The target is the iron donor protein CyaY from Porticoccus.

Target sequence: MTEIGFTQLADELMLSVEDAIEGSGLDIDYESTGGVLTLTIEAENSKVIVSRQRAMSQVWLAARSGGFYLDHHDQNWRCTTTGETFEALLNRVCREQGAGEQEVFERSNG

Starting nanobody (VHH) binder, numbered sequentially along the chain: QVQLVESGGGLVQPGRSLRLSCAASGYKFAIFYAAWYRQAPGKQRELVASIYSEDYPYYADSVKGRFTISRDNGKNTVYLQMNSLKPEDTAVYYCNVNGTPYWGQGTQVTVSS

Co-folded model of the target and the binder:
């Protein structure tokens, strides 16, 4: 993957997280600085971090359960160790960290 | 701008111990996630140990029982205590805090006679 192609795809993914949070109605704040998107799940004041790792052409997600690297293949971002899509992984870690039963991405179509 | 500085590596004999340190300068937030990774020549960088808050440590199977990740309360410093070192632990060790995309130069650990 070219560096320009990676940056565009990773930026689109990170914007989709913001859009999904806005559409979900969940009490999750987000802050984006320097290629790092920090989510704060207000119920527990817990953090989830999404970052661009340009040198490795990967998106990284850090959460209470661990650190995860995602590669882009066939229009999807997938975790290299668990096989989860980015959306499934984010939904899972947010639920584990206080977001409750509602999912960030399931309702993002609204 | 965040900068990570790893230290404490060296050349040691099998069975010995090393303590790695990582200082995160310029970082304005509390560390809620810290990890140590390692990379041997020609291999992918692999997770060695991580800790979320002070309560959720994780260790790779190859180091479990020998390595301990820790950090000081209220400080931007992360440690890796490495006991019973083996030749297969030879690698450059890198730390990471809170998922930042910035990596330091790492610290070399070489376990050999």
């Amino acid at each position: 993957m070219t560096e320009i192609g990676f940056t565009q795809l990773a930026d689109e993914l990170m914007l989709s997280v913001e859009d999904a949070i806005e559409g979900s109605g969940l009490d999750i704040d987000y802050e984006s600085t320097g290629g790092v998107l920090t989510l704060t799940i207000e119920a527990e004041n817990s953090k989830v971090i999404v970052s661009r790792q340009r040198a490795m052409s990967q998106v990284w997600l850090a959460a209470r359960s661990g650190g995860f690297y995602l590669d882009h293949h066939d229009q999807n971002w997938r975790c290299t160790t668990t096989g989860e899509t980015f959306e499934a992984l984010l939904n899972r870690v947010c639920r584990e960290q206080g977001a409750g039963e509602q999912e960030v991405f399931e309702r993002s179509n609204g | 701008q965040v900068q990570l500085v790893e230290s404490g590596g060296g050349l040691v004999q099998p069975g010995r111990s090393l303590r790695l340190s990582c200082a995160a300068s310029g970082y304005k937030f509390a560390i809620f996630y810290a990890a140590w990774y390692r990379q041997a020549p020609g291999k992918q960088r692999e997770l060695v140990a991580s800790i979320y808050s002070e309560d959720y440590p994780y260790y790779a199977d190859s180091v479990k029982g020998r390595f301990t990740i820790s950090r000081d309360n209220g400080k931007n410093t992360v440690y890796l205590q490495m006991n019973s070192l083996k030749p297969e632990d030879t690698a450059v060790y890198y730390c990471n805090v809170n998922g930042t995309p910035y990596w330091g130069q790492g610290t070399q650990v070489t376990v050999s006679s």

All structures and binding outcomes described here are computed rather than measured.

## Trial 1: position 52

The binder receives arginine in place of Tyr52, a CDR2 residue that rests against the target's Ala63 and Arg64. The variant scores below the starting sequence, which remains the working design. No reliable pose emerges, possibly because arginine removes a packing ring and brings positive charge near target Lys47 and Arg64.

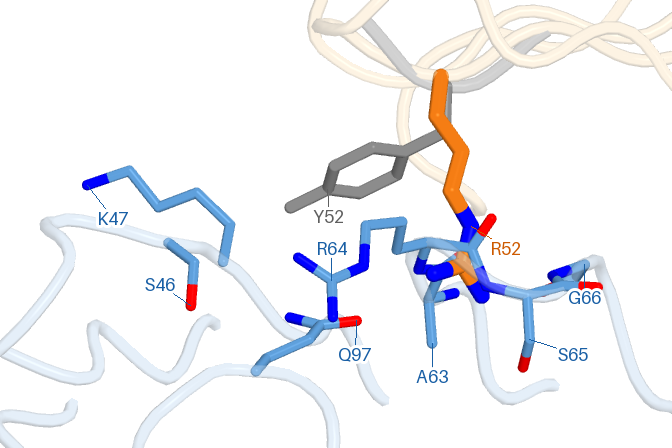
Arginine (orange) in place of Tyr52 (gray), overlaid on the earlier pose, with target residues including Lys47, Ala63 and Arg64 in blue. The close-ups each come from a single predicted structure, whose polar contacts are dashed; the text goes by what most predictions agree on, which may be fewer bonds.

## Trial 2: position 56

Phenylalanine in place of Tyr56 removes the hydroxyl from a CDR2 ring that lies against target Arg64. It scores level with the working design and is not kept. The ring still meets Arg64, suggesting that the hydroxyl adds little. Elsewhere, binder Trp103 loses contact with target Met56.

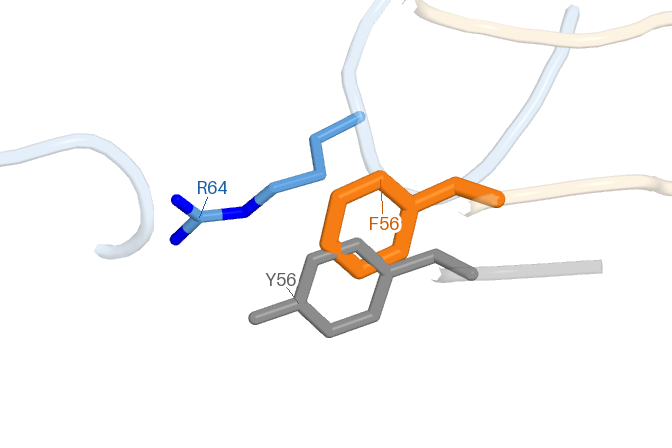
Phenylalanine in place of Tyr56, beside target Arg64.

## Trial 3: position 32

In CDR1, leucine goes in place of Phe32, which contacts target Lys47 and Ile49. The result is on a par with the working design, which stands. The binder adopts a different pose, with leucine against target Trp60, so the tie does not show that leucine can do the ring's job.

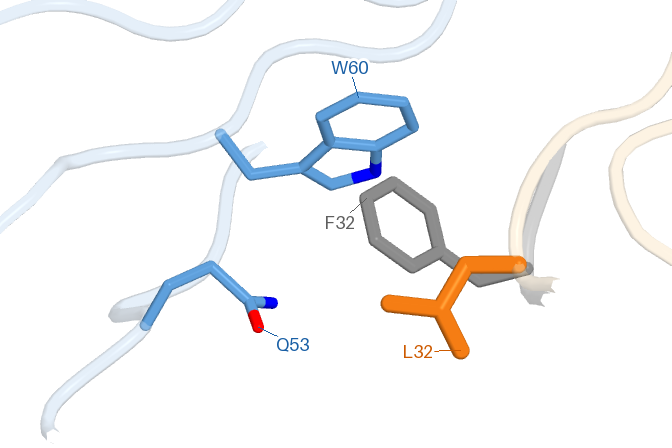
Leucine in place of Phe32, with the old binder overlaid on the new pose near target Gln53 and Trp60.

## Trial 4: position 33

This trial puts serine in place of Tyr33, a CDR1 residue that covers target Ala62 and Gly66 and hydrogen-bonds to the Gly67 backbone. Serine scores below the working design. Its pose is uncertain; the side chain is probably too short to cover these small residues or reach that backbone.

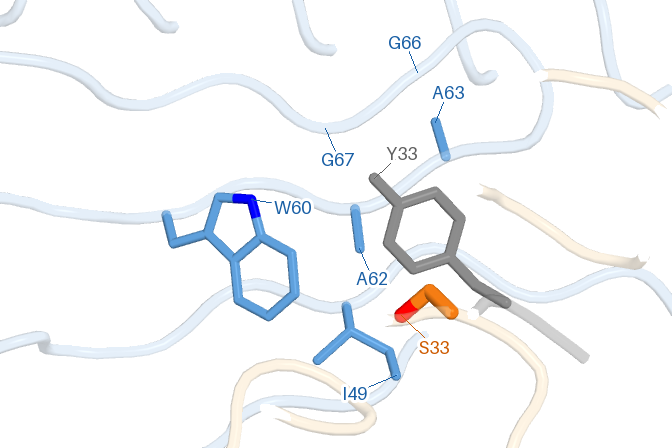
Serine in place of Tyr33, near target Ala62, Gly66 and Gly67.

## Trial 5: position 52

Asparagine in place of Tyr52 exchanges the ring on target Ala63 and Arg64 for a small amide. The substitution scores below the working design. The binder cannot be placed with confidence, and since asparagine is neutral, lost ring packing is a likelier cause than charge.

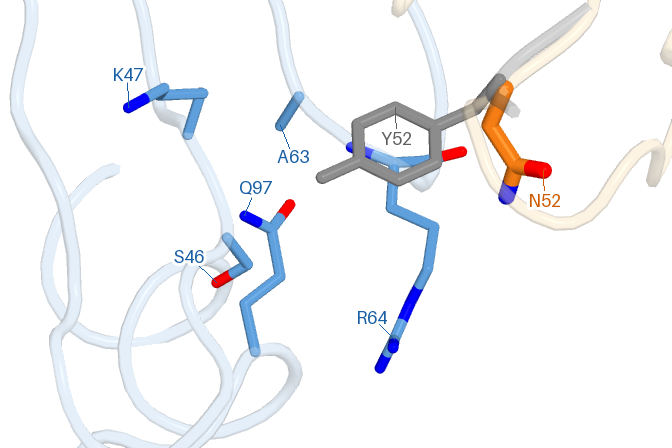
Asparagine in place of Tyr52, overlaid on the earlier pose near target Lys47, Ala63 and Arg64.

## Trial 6: position 99

CDR3 takes valine in place of Gly99, whose backbone hydrogen-bonds to target Ser51. The two designs score about the same, and glycine stays. Valine keeps that bond, adds a backbone bond to target Gln53, and touches Ile49, Trp60 and Ala62. Why these extra contacts bring no gain is unclear.

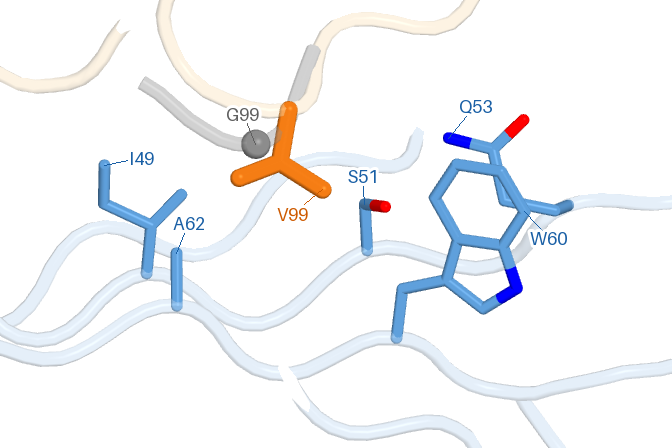
Valine in place of Gly99, among target Ile49, Ser51, Gln53, Trp60 and Ala62.

## Trial 7: position 32

Arginine in place of Phe32 puts a charge where the ring meets target Lys47 and Ile49. This variant scores below the working design and has no dependable pose. A positive group plausibly suits neither the lysine nor the nonpolar isoleucine.

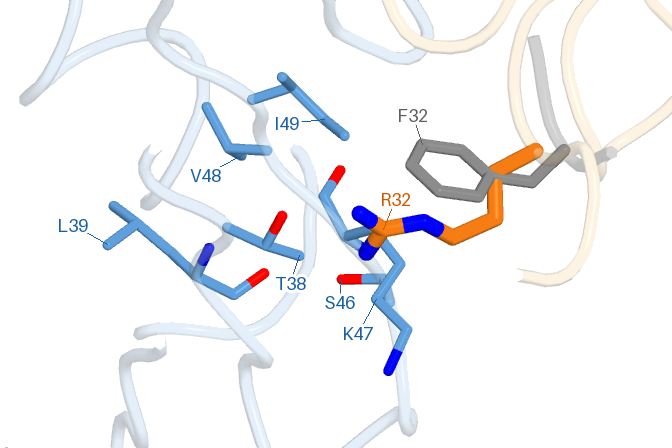
Arginine in place of Phe32, overlaid on the earlier pose near target Thr38, Lys47 and Ile49.

## Trial 8: position 52

With aspartate in place of Tyr52, a short acid replaces the ring against target Ala63 and Arg64. It scores below the working design. The pose is unresolved, and any attraction to Arg64 apparently fails to make up for the ring.

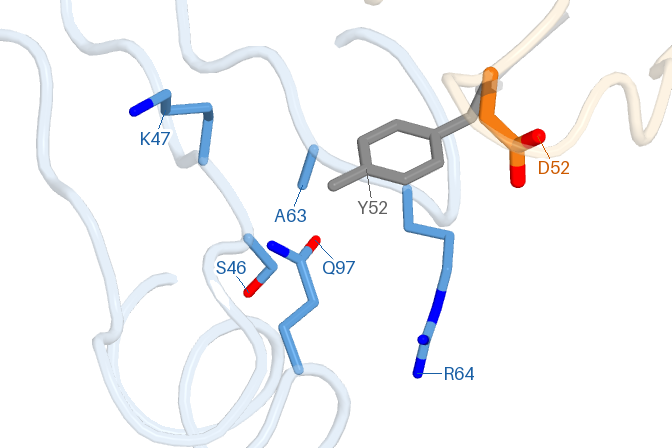
Aspartate in place of Tyr52, overlaid on the earlier pose near target Lys47, Ala63 and Arg64.

## Trial 9: position 52

Threonine in place of Tyr52 offers a small, branched side chain to target Ala63 and Arg64. The design scores below the working one, with no reliable placement. A hydroxyl alone seems no substitute for a broad aromatic surface.

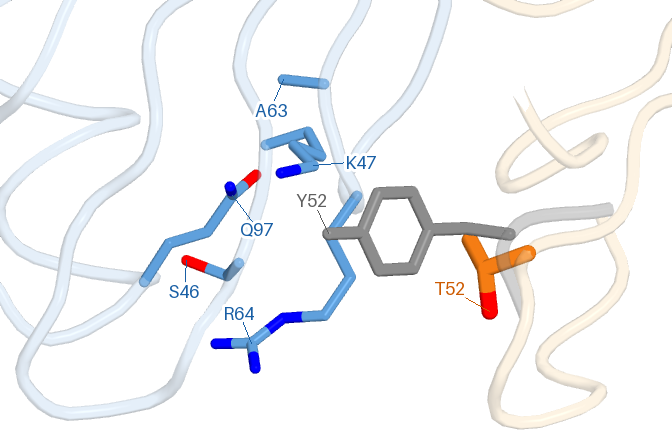
Threonine in place of Tyr52, overlaid on the earlier pose near target Lys47, Ala63 and Arg64.

## Trial 10: position 101

The substitution is glutamate in place of Pro101, a CDR3 residue that only grazes target Gly34, Val36, Arg52 and Gln53. It scores far above the working design and is carried forward.

Glutamate forms salt bridges with target Arg52 and Arg54, lies against Gln53 and Arg54, and hydrogen-bonds to the Arg54 backbone. Binder Tyr52 also gains hydrogen bonds to the backbone of target Ala62 and Ala63, while binder Trp103 leaves target Met56. Pairing an acid with the arginines probably helps in this pose, though release from proline's backbone constraint may also matter.

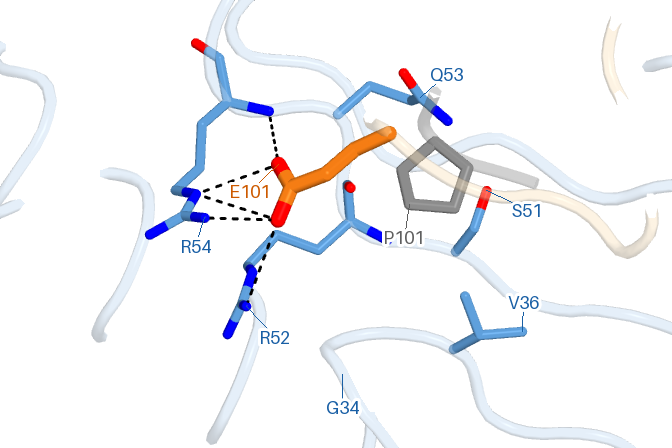
Glutamate in place of Pro101, near target Arg52, Gln53 and Arg54.

## Trial 11: position 33

Proline goes in place of Tyr33, which now sits on target Ile49 and Ala62. The variant scores far below the working design. No trustworthy pose is found; proline removes the ring and may also distort CDR1.

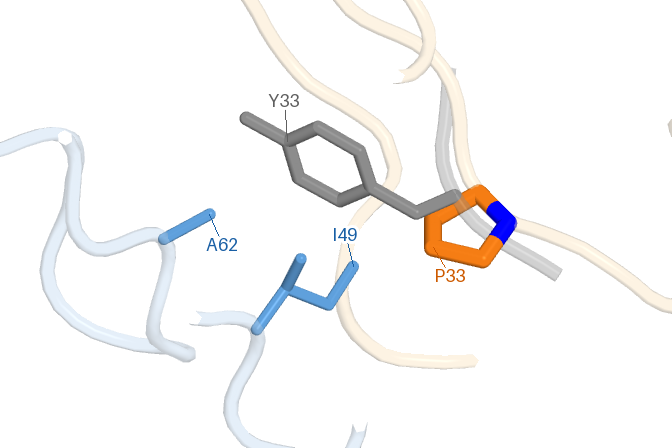
Proline in place of Tyr33, overlaid on the earlier pose near target Ile49 and Ala62.

## Trial 12: position 32

Glutamine in place of Phe32 replaces a ring that now contacts target Thr38, Lys47 and Ile49. It scores below the working design. Glutamine makes no lasting contact with the target, probably because its polar amide is poorly matched to the hydrocarbon parts of these side chains.

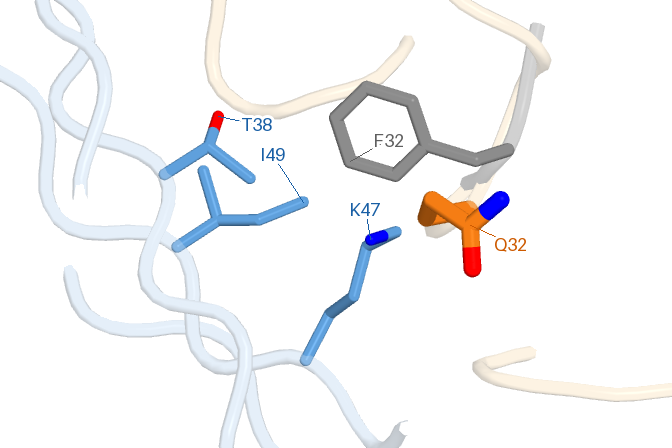
Glutamine in place of Phe32, with target Thr38, Lys47 and Ile49.

## Trial 13: position 100

CDR3 receives isoleucine in place of Thr100, whose backbone hydrogen-bonds to target Gln53. Isoleucine scores below the working design. That bond survives, but binder Phe32 loses target Thr38 and Ile49, and binder Tyr52 loses its bond to target Ala62. The cost may come from a small shift in how the binder sits.

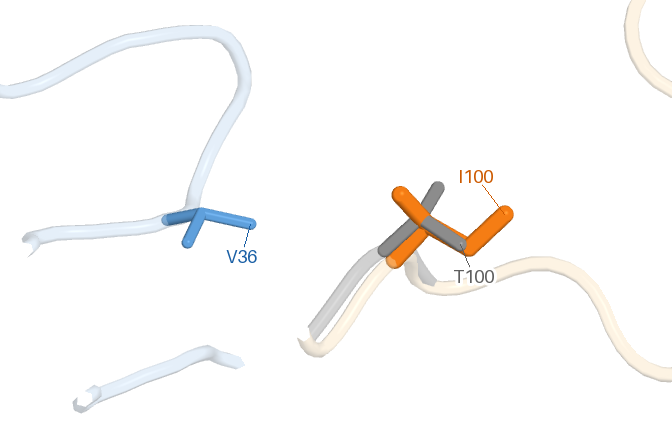
Isoleucine in place of Thr100, near target Val36.

## Trial 14: position 58

Serine in place of Tyr58 shortens a CDR2 side chain lying over target Ser65 and Gly66. The result scores below the working design. Serine hydrogen-bonds to the target backbone at Ser65, as binder Tyr33 now does at Gly67. However, binder Phe32 and Tyr33 both leave target Ile49, and Phe32 leaves target Thr38. The lost packing seems to outweigh the new bonds.

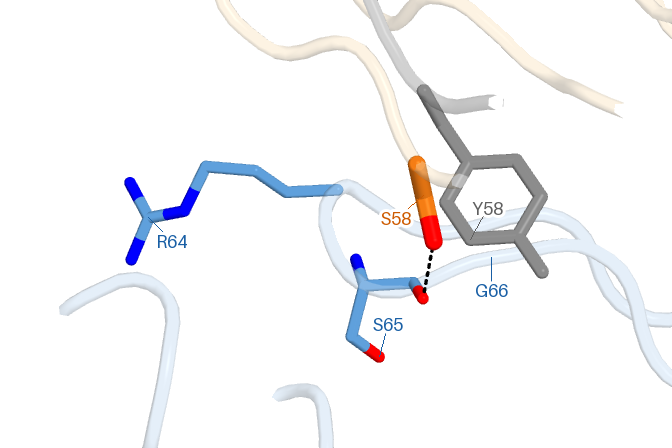
Serine in place of Tyr58, beside target Arg64, Ser65 and Gly66.

## Trial 15: position 32

With methionine in place of Phe32, a flexible nonpolar chain replaces the ring on target Thr38, Lys47 and Ile49. This scores below the working design. Methionine touches only Lys47, and binder Tyr52 loses its bonds to the target backbone, suggesting that this patch rewards shape as well as hydrophobicity.

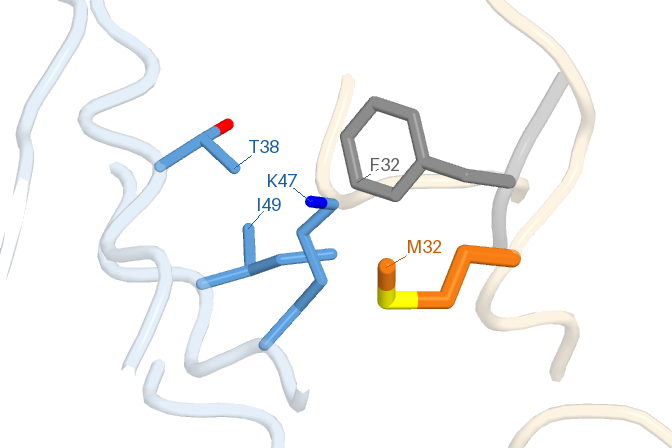
Methionine in place of Phe32, with target Thr38, Lys47 and Ile49.

## Trial 16: position 102

Tryptophan in place of Tyr102 enlarges a CDR3 residue that just brushes target Arg54. The variant scores below the working design. Tryptophan finds no stable contact, and binder Tyr52 loses its bonds to target Ala62 and Ala63, perhaps because the added bulk nudges the binder.

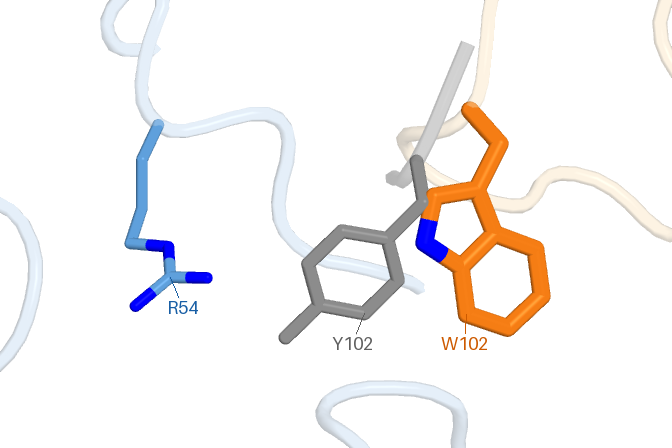
Tryptophan in place of Tyr102, near target Arg54.

## Trial 17: position 101

Isoleucine goes in place of Glu101, which pairs with target Arg52 and Arg54 and touches Gln53. It scores about even with the working design, which keeps glutamate. The pose changes, and isoleucine has no consistent target contact. The contacts do not explain the tie, but the salt bridges are evidently not the only way to outscore proline.

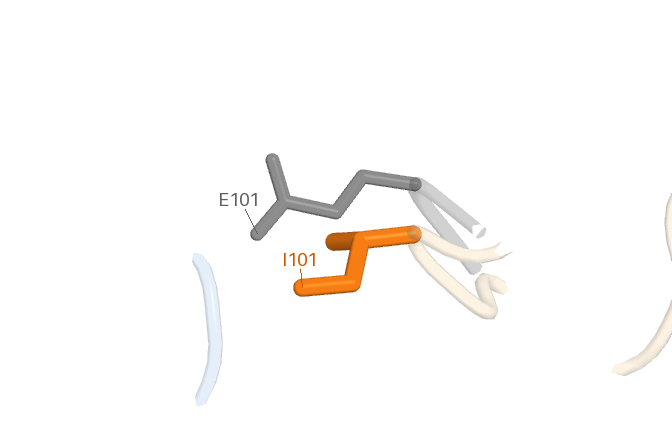
Isoleucine in place of Glu101, with the old binder overlaid on the new pose and no target residue close enough to draw.

## Trial 18: position 100

Alanine in place of Thr100 trims a residue bonded through its backbone to target Gln53. The substitution scores below the working design. The bond persists and binder Leu47 gains contact with target Tyr69, but binder Glu101 leaves Gln53 and binder Tyr52 loses its bonds to the target backbone. Threonine may help indirectly by shaping CDR3.

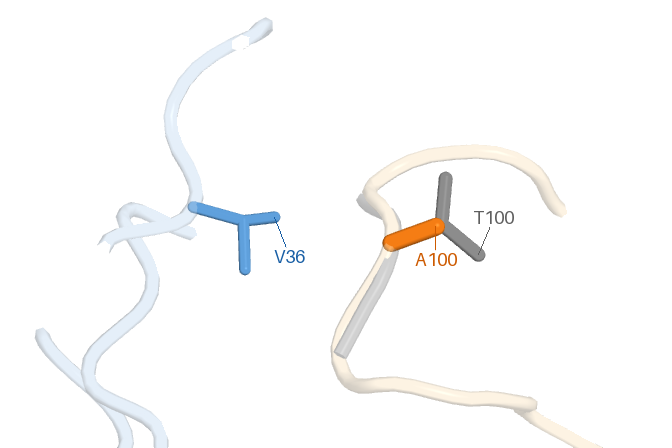
Alanine in place of Thr100, near target Val36.

## Trial 19: position 52

Phenylalanine goes in place of Tyr52, which now contacts target Lys47, Ala63 and Arg64 and hydrogen-bonds to the backbone of Ala62 and Ala63. The variant scores far above the working design and replaces it. Without those bonds or the Arg64 contact, the ring lies against target Lys47, Ile49, Ala62 and Ala63. Dropping the hydroxyl plausibly lets it settle onto a more nonpolar patch while keeping the aromatic surface that the other replacements lack.

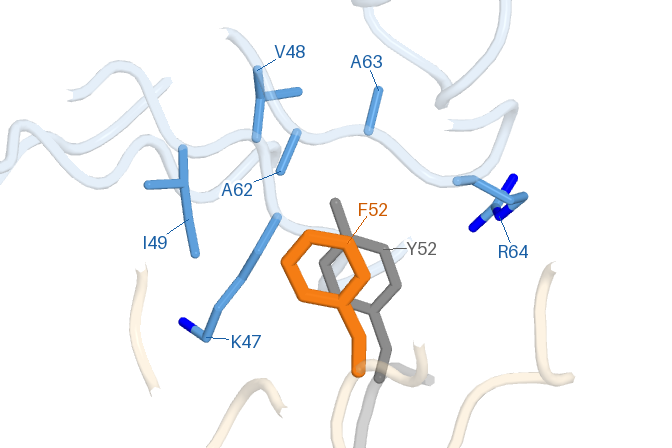
Phenylalanine in place of Tyr52, among target Lys47, Ile49, Ala62, Ala63 and Arg64.

## The resulting design

The best design has glutamate in place of Pro101 and phenylalanine in place of Tyr52. It scores far above the start, and its interface is predicted with confidence.

Final sequence: QVQLVESGGGLVQPGRSLRLSCAASGYKFAIFYAAWYRQAPGKQRELVASIFSEDYPYYADSVKGRFTISRDNGKNTVYLQMNSLKPEDTAVYYCNVNGTEYWGQGTQVTVSS

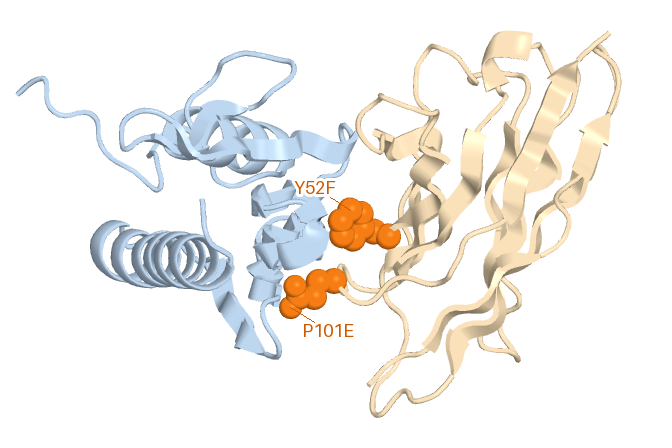
The final complex, with the target pale blue, the binder pale orange and the substituted side chains, Phe52 and Glu101, as orange spheres.

The predictions favor aromatic rings around the target's Lys47, Ile49 and Ala62: phenylalanine at binder positions 32 and 52, and tyrosine at 33. They also favor binder Tyr58 over target Ser65 and Gly66. In CDR3, they favor Thr100, which joins Gly99 in backbone bonds to target Gln53, and Glu101 facing target Arg52 and Arg54, although isoleucine at 101 ties in another pose.

Other modelled contacts are untested. Binder Asp55 pairs with target Arg64, and the framework's Tyr37, Arg45, Leu47 and Trp103 together cover target Met56, Trp60 and Tyr69.

For this pose, the predictions argue against small, polar or charged replacements for the rings at binder positions 32, 33, 52 and 58. They also disfavor methionine at 32, proline at 33 or 101, isoleucine or alanine at 100, and tryptophan at 102.